# Designing a nanobody against the PDZ domain of PDLIM2

The target is the PDZ domain of PDZ and LIM domain protein 2 (PDLIM2), joined to a C-terminal peptide from nonstructural protein 1.

Target sequence: MALTVDVAGPAPWGFRITGGRDFHTPIMVTKVAERGKAKDADLRPGDIIVAINGESAEGMLHAEAQSKIRQSPSPLRLQLDRSTIESEV

The site spans strand residues Thr18, Met28, Val29, Thr30, Gly46 and Ile48, helical Phe23, and loop residues His24 to Pro26, Pro45, Glu58, Ser83, Ile85, Glu88 and Val89.

Starting nanobody: EVQLQASGGGLVQAGGSLRLSCAASGSIPSNTWMAWYRQSPGKERELVAKSMLEVSLYADSVKGRFTISNDAAKNTVDLQMNSLKPEDTAVYYCNAREVGLSVALRPTEQVWGQGTQVTVSS

Here is the predicted structure of the unmutated complex.
């Protein structure tokens, strides 16, 4: 499921990521602080980040994605691919 | 083409444990959601647990009782089911869904295993 989340600033945003082109995996949210800005915006562990502030995350190195998130102005806009429950085979 | 084979089902008394295993016929890329679903008669198939990389997600009804784990060396994904209840009775299905670095997801990019019956008696 594709969706957009706006995390109100300023940093820190209150979440961690893994992955990137250098790891041959998608950039994915791993942890969301229980009392943080990302939690308030309904960011969830397992969300795949497909764009950061309108810039495609495809092909980003891990450190590149971290830098763009940390240096983002408010709000931090994330386009996500979130897994949905399948109702059929 | 990767194929999935689920095993480990059976009959167990309430409070018991079972371990389901899903074996893949080939290498599973790390950008793949491995999941267990279940379906009871007259109900829709529901997600039980899924895992990719260091993330594991669980349905509320099984959280704390079930654990999903991957074993890349054995090319398997297991579901350890503890404190089983009659409500857990269902056919359990293994699923693999590769996630590309691009946004597009297509139904033909996922694979389902055959079901394995789990029956929990009171």
């Amino acid at each position: 499921m594709a969706l957009t989340v706006d995390v109100a600033g300023p940093a820190p945003w209150g979440f961690r990521i893994t992955g990137g082109r250098d790891f041959h995996t998608p950039i994915m949210v791993t942890k969301v602080a229980e009392r943080g800005k990302a939690k308030d915006a309904d960011l969830r562990p397992g969300d795949i980040i497909v764009a950061i502030n309108g810039e495609s995350a495809e092909g980003m190195l891990h450190a590149e994605a971290q830098s763009k998130i940390r240096q983002s102005p408010s709000p931090l806009r994330l386009q996500l691919d979130r897994s949905t429950i399948e109702s059929e085979v | 083409e990767v194929q999935l084979q689920a095993s480990g089902g059976g009959l167990v008394q309430a409070g018991g444990s079972l371990r389901l295993s899903c074996a893949a016929s080939g290498s599973i890329p790390s950008n793949t959601w491995m999941a267990w679903y279940r379906q009871s008669p007259g109900k829709e198939r529901e997600l039980v647990a899924k895992s990719m990389l260091e993330v594991s997600l669980y349905a509320d009804s099984v959280k704390g009782r079930f654990t999903i784990s991957n074993d890349a060396a054995k090319n398997t994904v297991d579901l350890q089911m503890n404190s089983l209840k009659p409500e857990d009775t269902a056919v359990y299905y293994c699923n693999a869904r590769e996630v590309g670095l691009s946004v597009a997801l297509r139904p033909t990019e996922q694979v389902w295993g055959q079901g394995t019956q789990v029956t929990v008696s009171s």

Residues are numbered sequentially along each chain, with no antibody numbering scheme. Every structure here is computed, and every verdict on binding comes from scoring a predicted interface, not from an experiment.

Each step mutates the nanobody and compares it with the baseline, the best design so far. The first baseline is the starting nanobody, which has no reliable pose on the target.

## 1. What do W33S and E54S do together?

The pair is predicted to diminish binding and is dropped. The binder loses a large aromatic ring in CDR1 and a negative charge in CDR2. Neither version docks convincingly, so contacts cannot explain the decline.

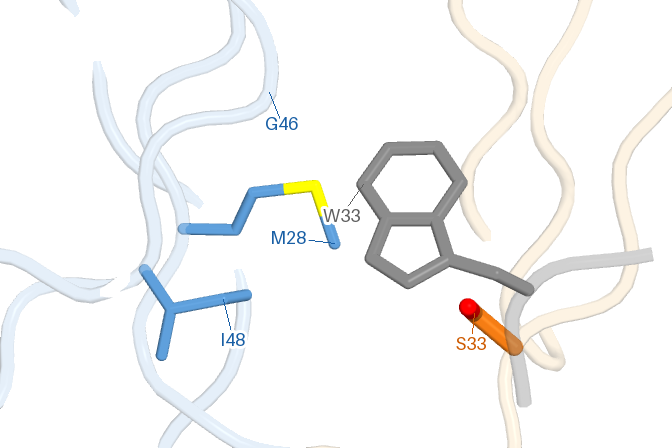
W33S near target Met28, Gly46 and Ile48, with the old side chain gray, the new one orange and target residues blue. These views use one predicted model apiece and draw its polar contacts as dashes; a bond that most other predictions lack is treated as absent in the text.

## 2. How does S30P fare in CDR1?

Predicted binding stays about the same, so the baseline stands. The new proline rests against target Thr25, where the serine had no dependable placement, but this contact brings no clear advantage here.

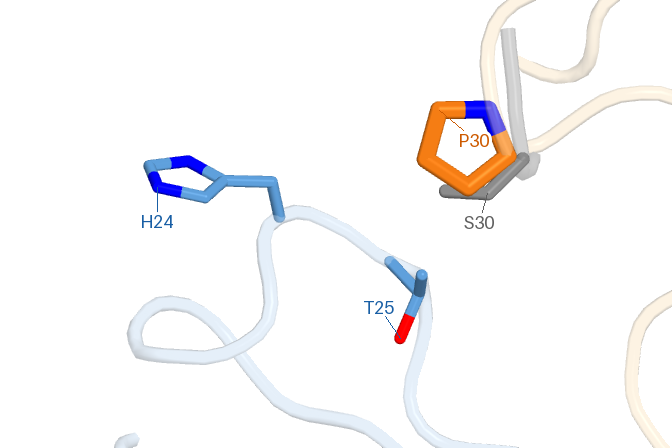
S30P with target His24 and Thr25.

## 3. What follows from V103S in CDR3?

V103S is predicted to leave binding essentially unchanged and is not kept. A hydroxyl replaces a greasy branch, but the pose remains uncertain.

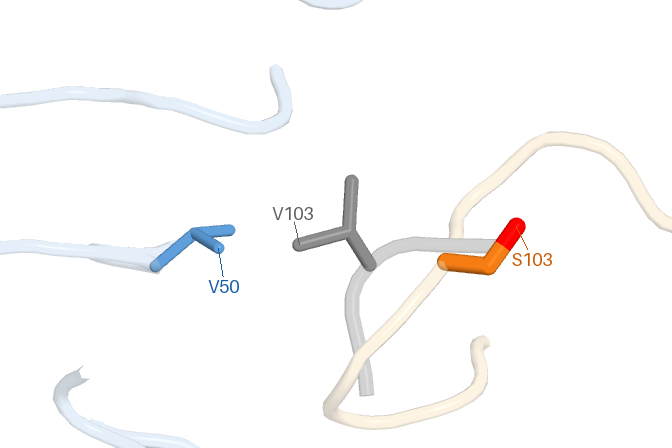
V103S with target Val50.

## 4. What does T108V do in CDR3?

It makes little difference to predicted binding and is set aside. Valine keeps threonine's shape without its hydroxyl, and the nanobody still has no settled position.

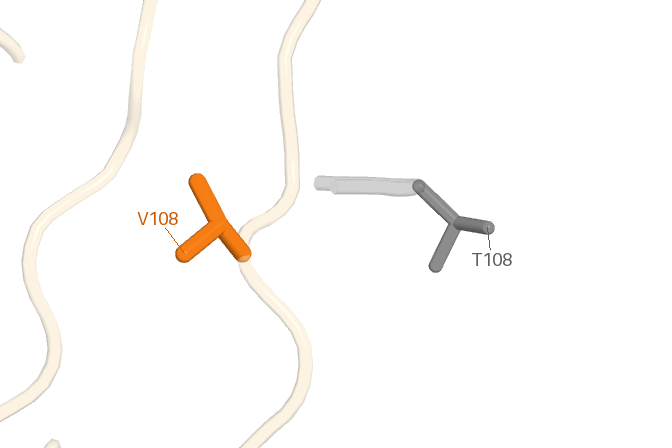
T108V, with the old binder laid onto the new pose and no target residue close enough to draw.

## 5. What is the effect of S102A?

This CDR3 mutation is predicted to diminish binding, so Ser102 stays. Alanine lacks the hydrogen-bonding hydroxyl, though without a trustworthy pose no lost partner can be identified.

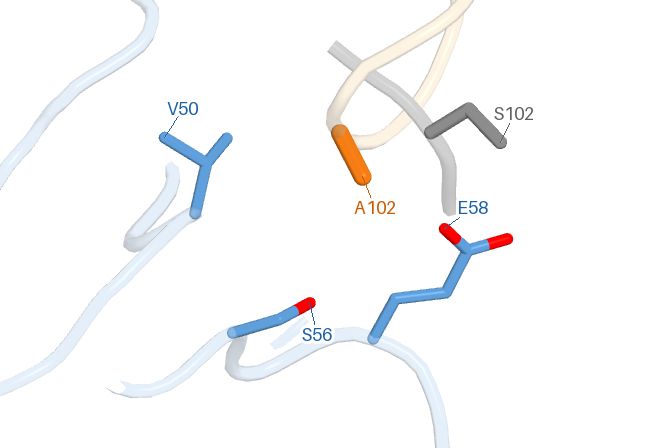
S102A with target Val50, Ser56 and Glu58.

## 6. How do E54P and V103S fare as a pair?

Together they are predicted to boost binding, and both enter the baseline. The nanobody now has a credible pose, with Pro54 in CDR2 against target Thr30 and Ser103 making no consistent contact.

A compact, uncharged ring may suit this strand surface better than a flexible glutamate. Since V103S alone changed little, E54P is the likelier contributor, but it is never tested by itself.

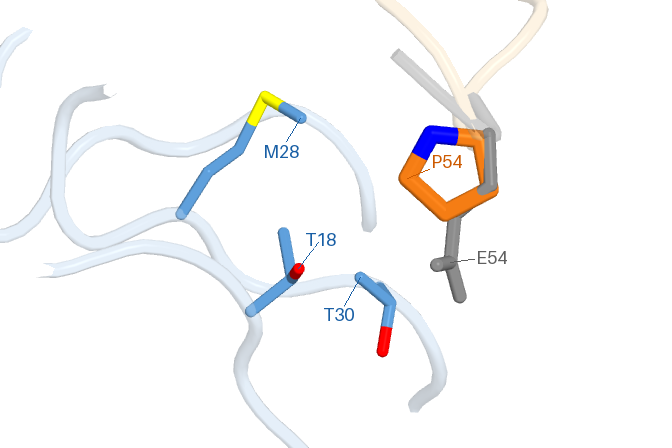
E54P with target Thr18, Met28 and Thr30.

## 7. What does S30P do on this baseline?

Here S30P is predicted to boost binding and is carried forward. Binder Ser30 hydrogen-bonds to the backbone of target His24, whereas proline gives up that bond and packs against Thr25.

Nonpolar contact and a stiffer CDR1 may outweigh the lost bond. The contrast with step 2 suggests that the benefit depends on the rest of the interface being in place.

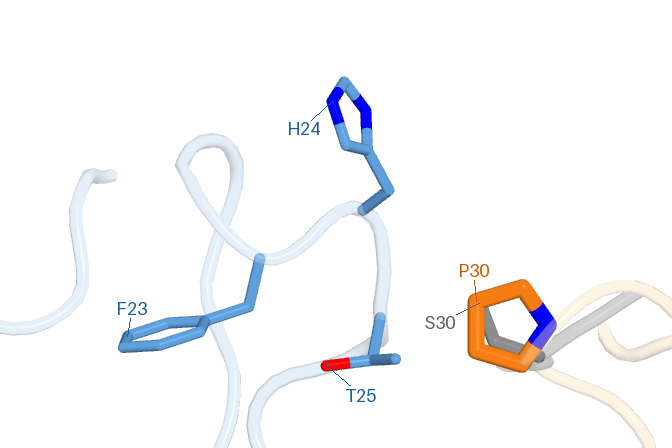
S30P with target Phe23, His24 and Thr25.

## 8. What happens with E109P in CDR3?

Predicted binding holds about level, and the mutation is not adopted. Neither glutamate nor proline steadily touches the target. Elsewhere, binder Leu101 gains packing against target His24 and Thr25, without a clear overall benefit.

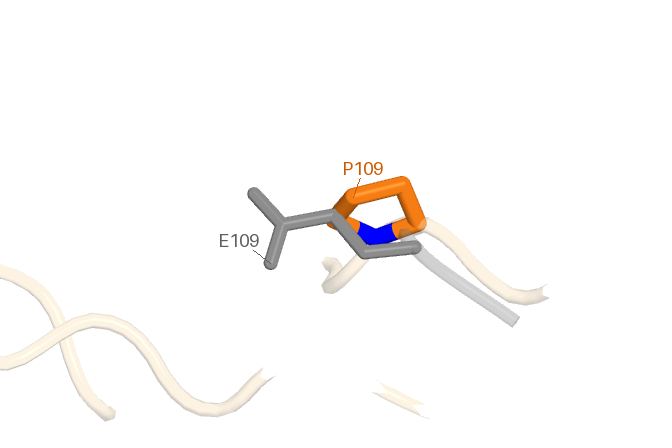
E109P, with no target residue close enough to draw.

## 9. How does L53F fare in CDR2?

The swap is predicted to be roughly neutral, so Leu53 remains. Leucine and phenylalanine both only graze target Met28, and the larger ring apparently finds no extra surface to cover.

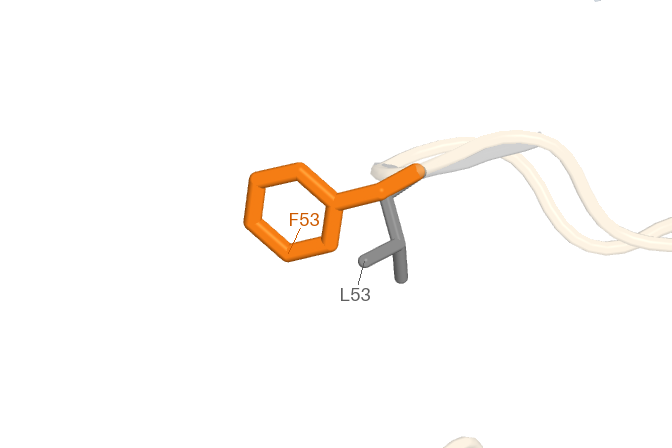
L53F, with no target residue near enough to show.

## 10. What comes of R106K in CDR3?

R106K has little effect on predicted binding and is left out. It preserves the positive charge, and neither side chain has a lasting partner on the target.

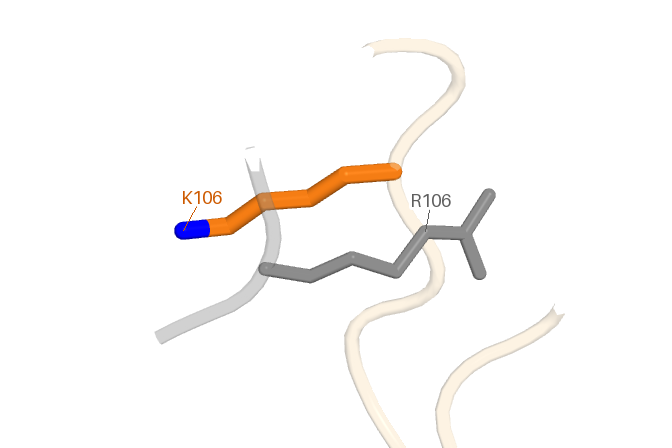
R106K, with the old binder laid onto the new pose and no target residue within drawing range.

## 11. What does G100P do in CDR3?

G100P is predicted to boost binding greatly and joins the baseline. Position 100 makes no steady target contact before or after. Its neighbors change instead: Leu101 gains packing on target His24 and Thr25, and Ser102 gains a hydrogen bond to target Glu58.

Replacing flexible glycine with proline probably holds CDR3 in a shape that presents these side chains. Similar Leu101 contacts brought no clear gain in step 8, so the hydrogen bond or the stiffening itself may be what matters.

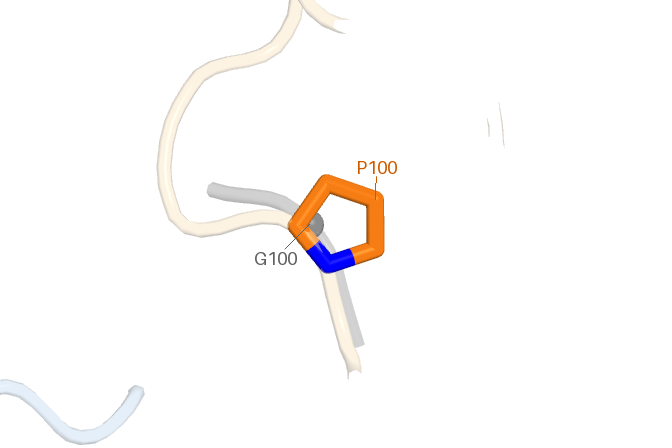
G100P, with no target residue close enough to draw.

## 12. What do P30T and L101V do together?

The combination is predicted to diminish binding sharply and is discarded. The threonine in CDR1 only brushes target His24 and Thr25, losing proline's packing on Thr25. In CDR3, leucine lies across target His24, Thr25 and Pro26, but the shorter valine keeps only Thr25.

Binder Ser102 also loses its bond to Glu58, and new packing of binder Trp33 on target Gly46 does not compensate. Both mutations loosen contact with the same target loop, so their shares cannot be separated.

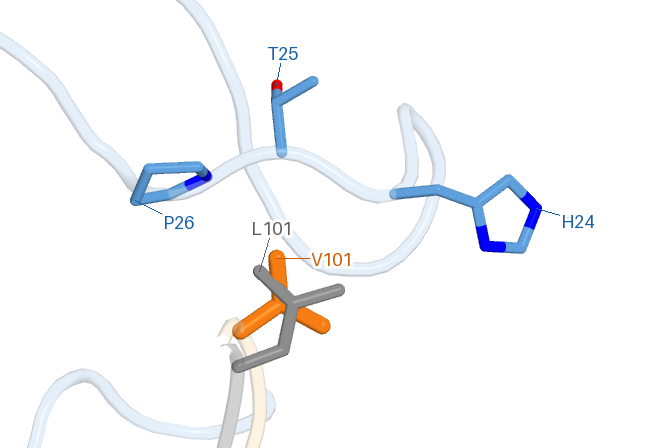
L101V with target His24, Thr25 and Pro26.

## 13. How does P30S compare with the baseline?

Restoring serine is predicted to diminish binding, so Pro30 stays. Packing on target Thr25 gives way to glancing contact with Phe23, His24 and Thr25. This agrees with step 7 and suggests that the ring fits here better than a small polar group.

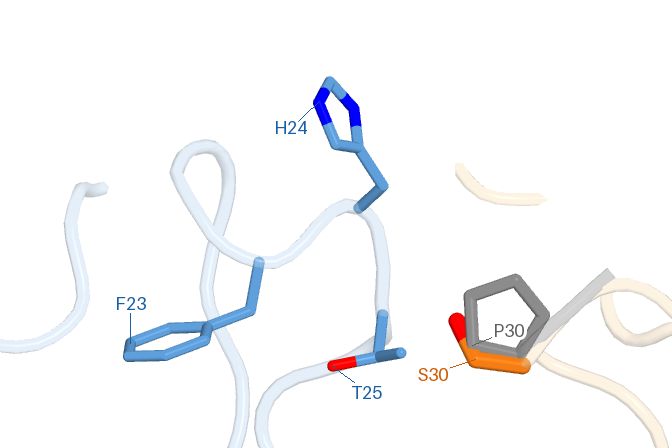
P30S with target Phe23, His24 and Thr25.

## 14. What is the effect of L101H?

L101H is predicted to diminish binding severely and is rejected. Leucine's packing across target His24, Thr25 and Pro26 disappears, and histidine merely skims His24 and Glu58.

A flat, polar ring seems a poor substitute for an aliphatic branch. Together with valine's shorter reach in step 12, this suggests that both length and nonpolar character count.

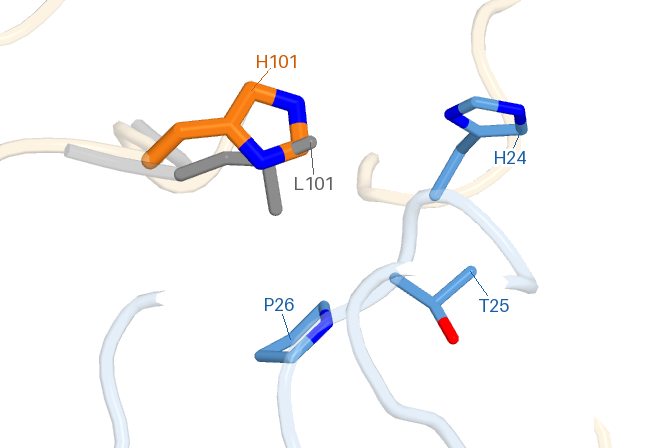
L101H with target His24, Thr25 and Pro26.

## 15. How do V55Y and S102H fare together?

They are predicted to diminish binding by a wide margin, and neither is kept. In the baseline, Val55 in CDR2 nestles against target Met28, Thr30 and Gly46, while Ser102 bonds to Glu58. With both mutations, no reliable pose remains.

Each puts a bulky ring where a small side chain meets the target. Crowding is plausible, but either or both could be responsible.

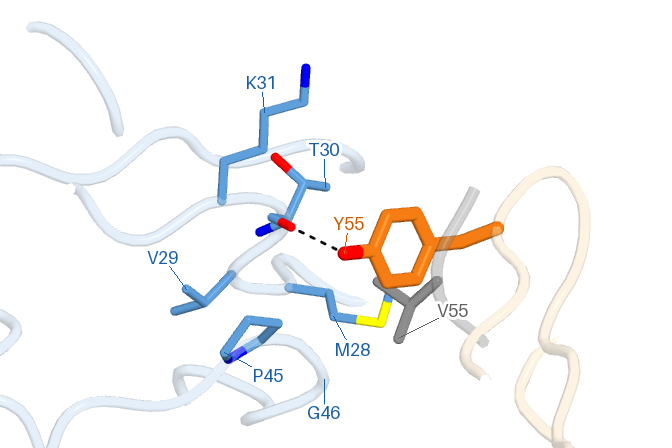
V55Y with target Met28 to Lys31, Pro45 and Gly46.

## 16. What follows from V99I and S102T in CDR3?

This pair is predicted to diminish binding, and the baseline stands. Isoleucine packs on target Ile48 as valine does. Threonine, however, makes only faint contact with target Glu58 in place of serine's hydrogen bond, and binder Ser103 loses its own bond to Glu58.

Threonine's extra methyl may misalign the loop, or the larger isoleucine may shift it. The pair does not distinguish these explanations.

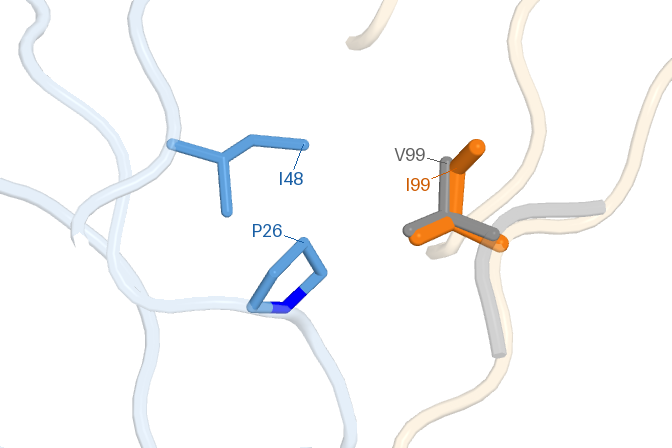
V99I with target Pro26 and Ile48.

## What this target wants from a binder

The best design comes from step 11 and carries S30P, E54P, G100P and V103S. It has a confidently modelled interface and is predicted to bind far better than the start.

Final nanobody: EVQLQASGGGLVQAGGSLRLSCAASGSIPPNTWMAWYRQSPGKERELVAKSMLPVSLYADSVKGRFTISNDAAKNTVDLQMNSLKPEDTAVYYCNAREVPLSSALRPTEQVWGQGTQVTVSS

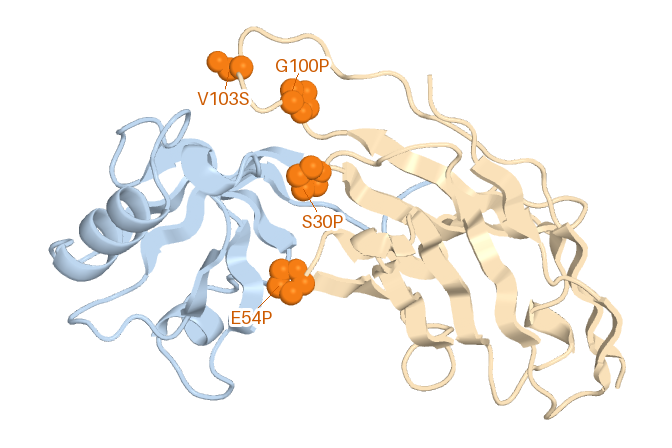
The final complex, with the target pale blue, the binder pale orange and the side chains that differ from the start as orange spheres.

The predictions favor nonpolar packing on the target's His24 to Pro26 loop, supplied by binder Pro30 and Leu101. On the strands, they favor compact side chains: binder Pro54 on Thr18 and Thr30, Val55 on Met28, Thr30 and Gly46, and Val99 on Ile48. Binder Trp33 and Met52 also cover Met28, with Met52 reaching Pro26.

At target Glu58, they favor small hydrogen-bond donors. Binder Ser102 bonds to it, as does Ser103 through both side chain and backbone. Proline at binder position 100 appears to support this arrangement without a steady contact of its own.

The modelled interface has further contacts that no step tests. Binder Lys50 packs against and hydrogen-bonds to target Ser83, while framework Leu47 and Glu44 meet target Ile85 and Val89, respectively.

The predictions argue against serine at binder position 30 and histidine at 101. Paired mutations also caution against threonine at 30, valine at 101 and a bulky ring at 55. Every design that replaces Ser102 fares worse, though only alanine is tried alone. The substitutions tried at 53, 106, 108 and 109 offer no clear predicted gain.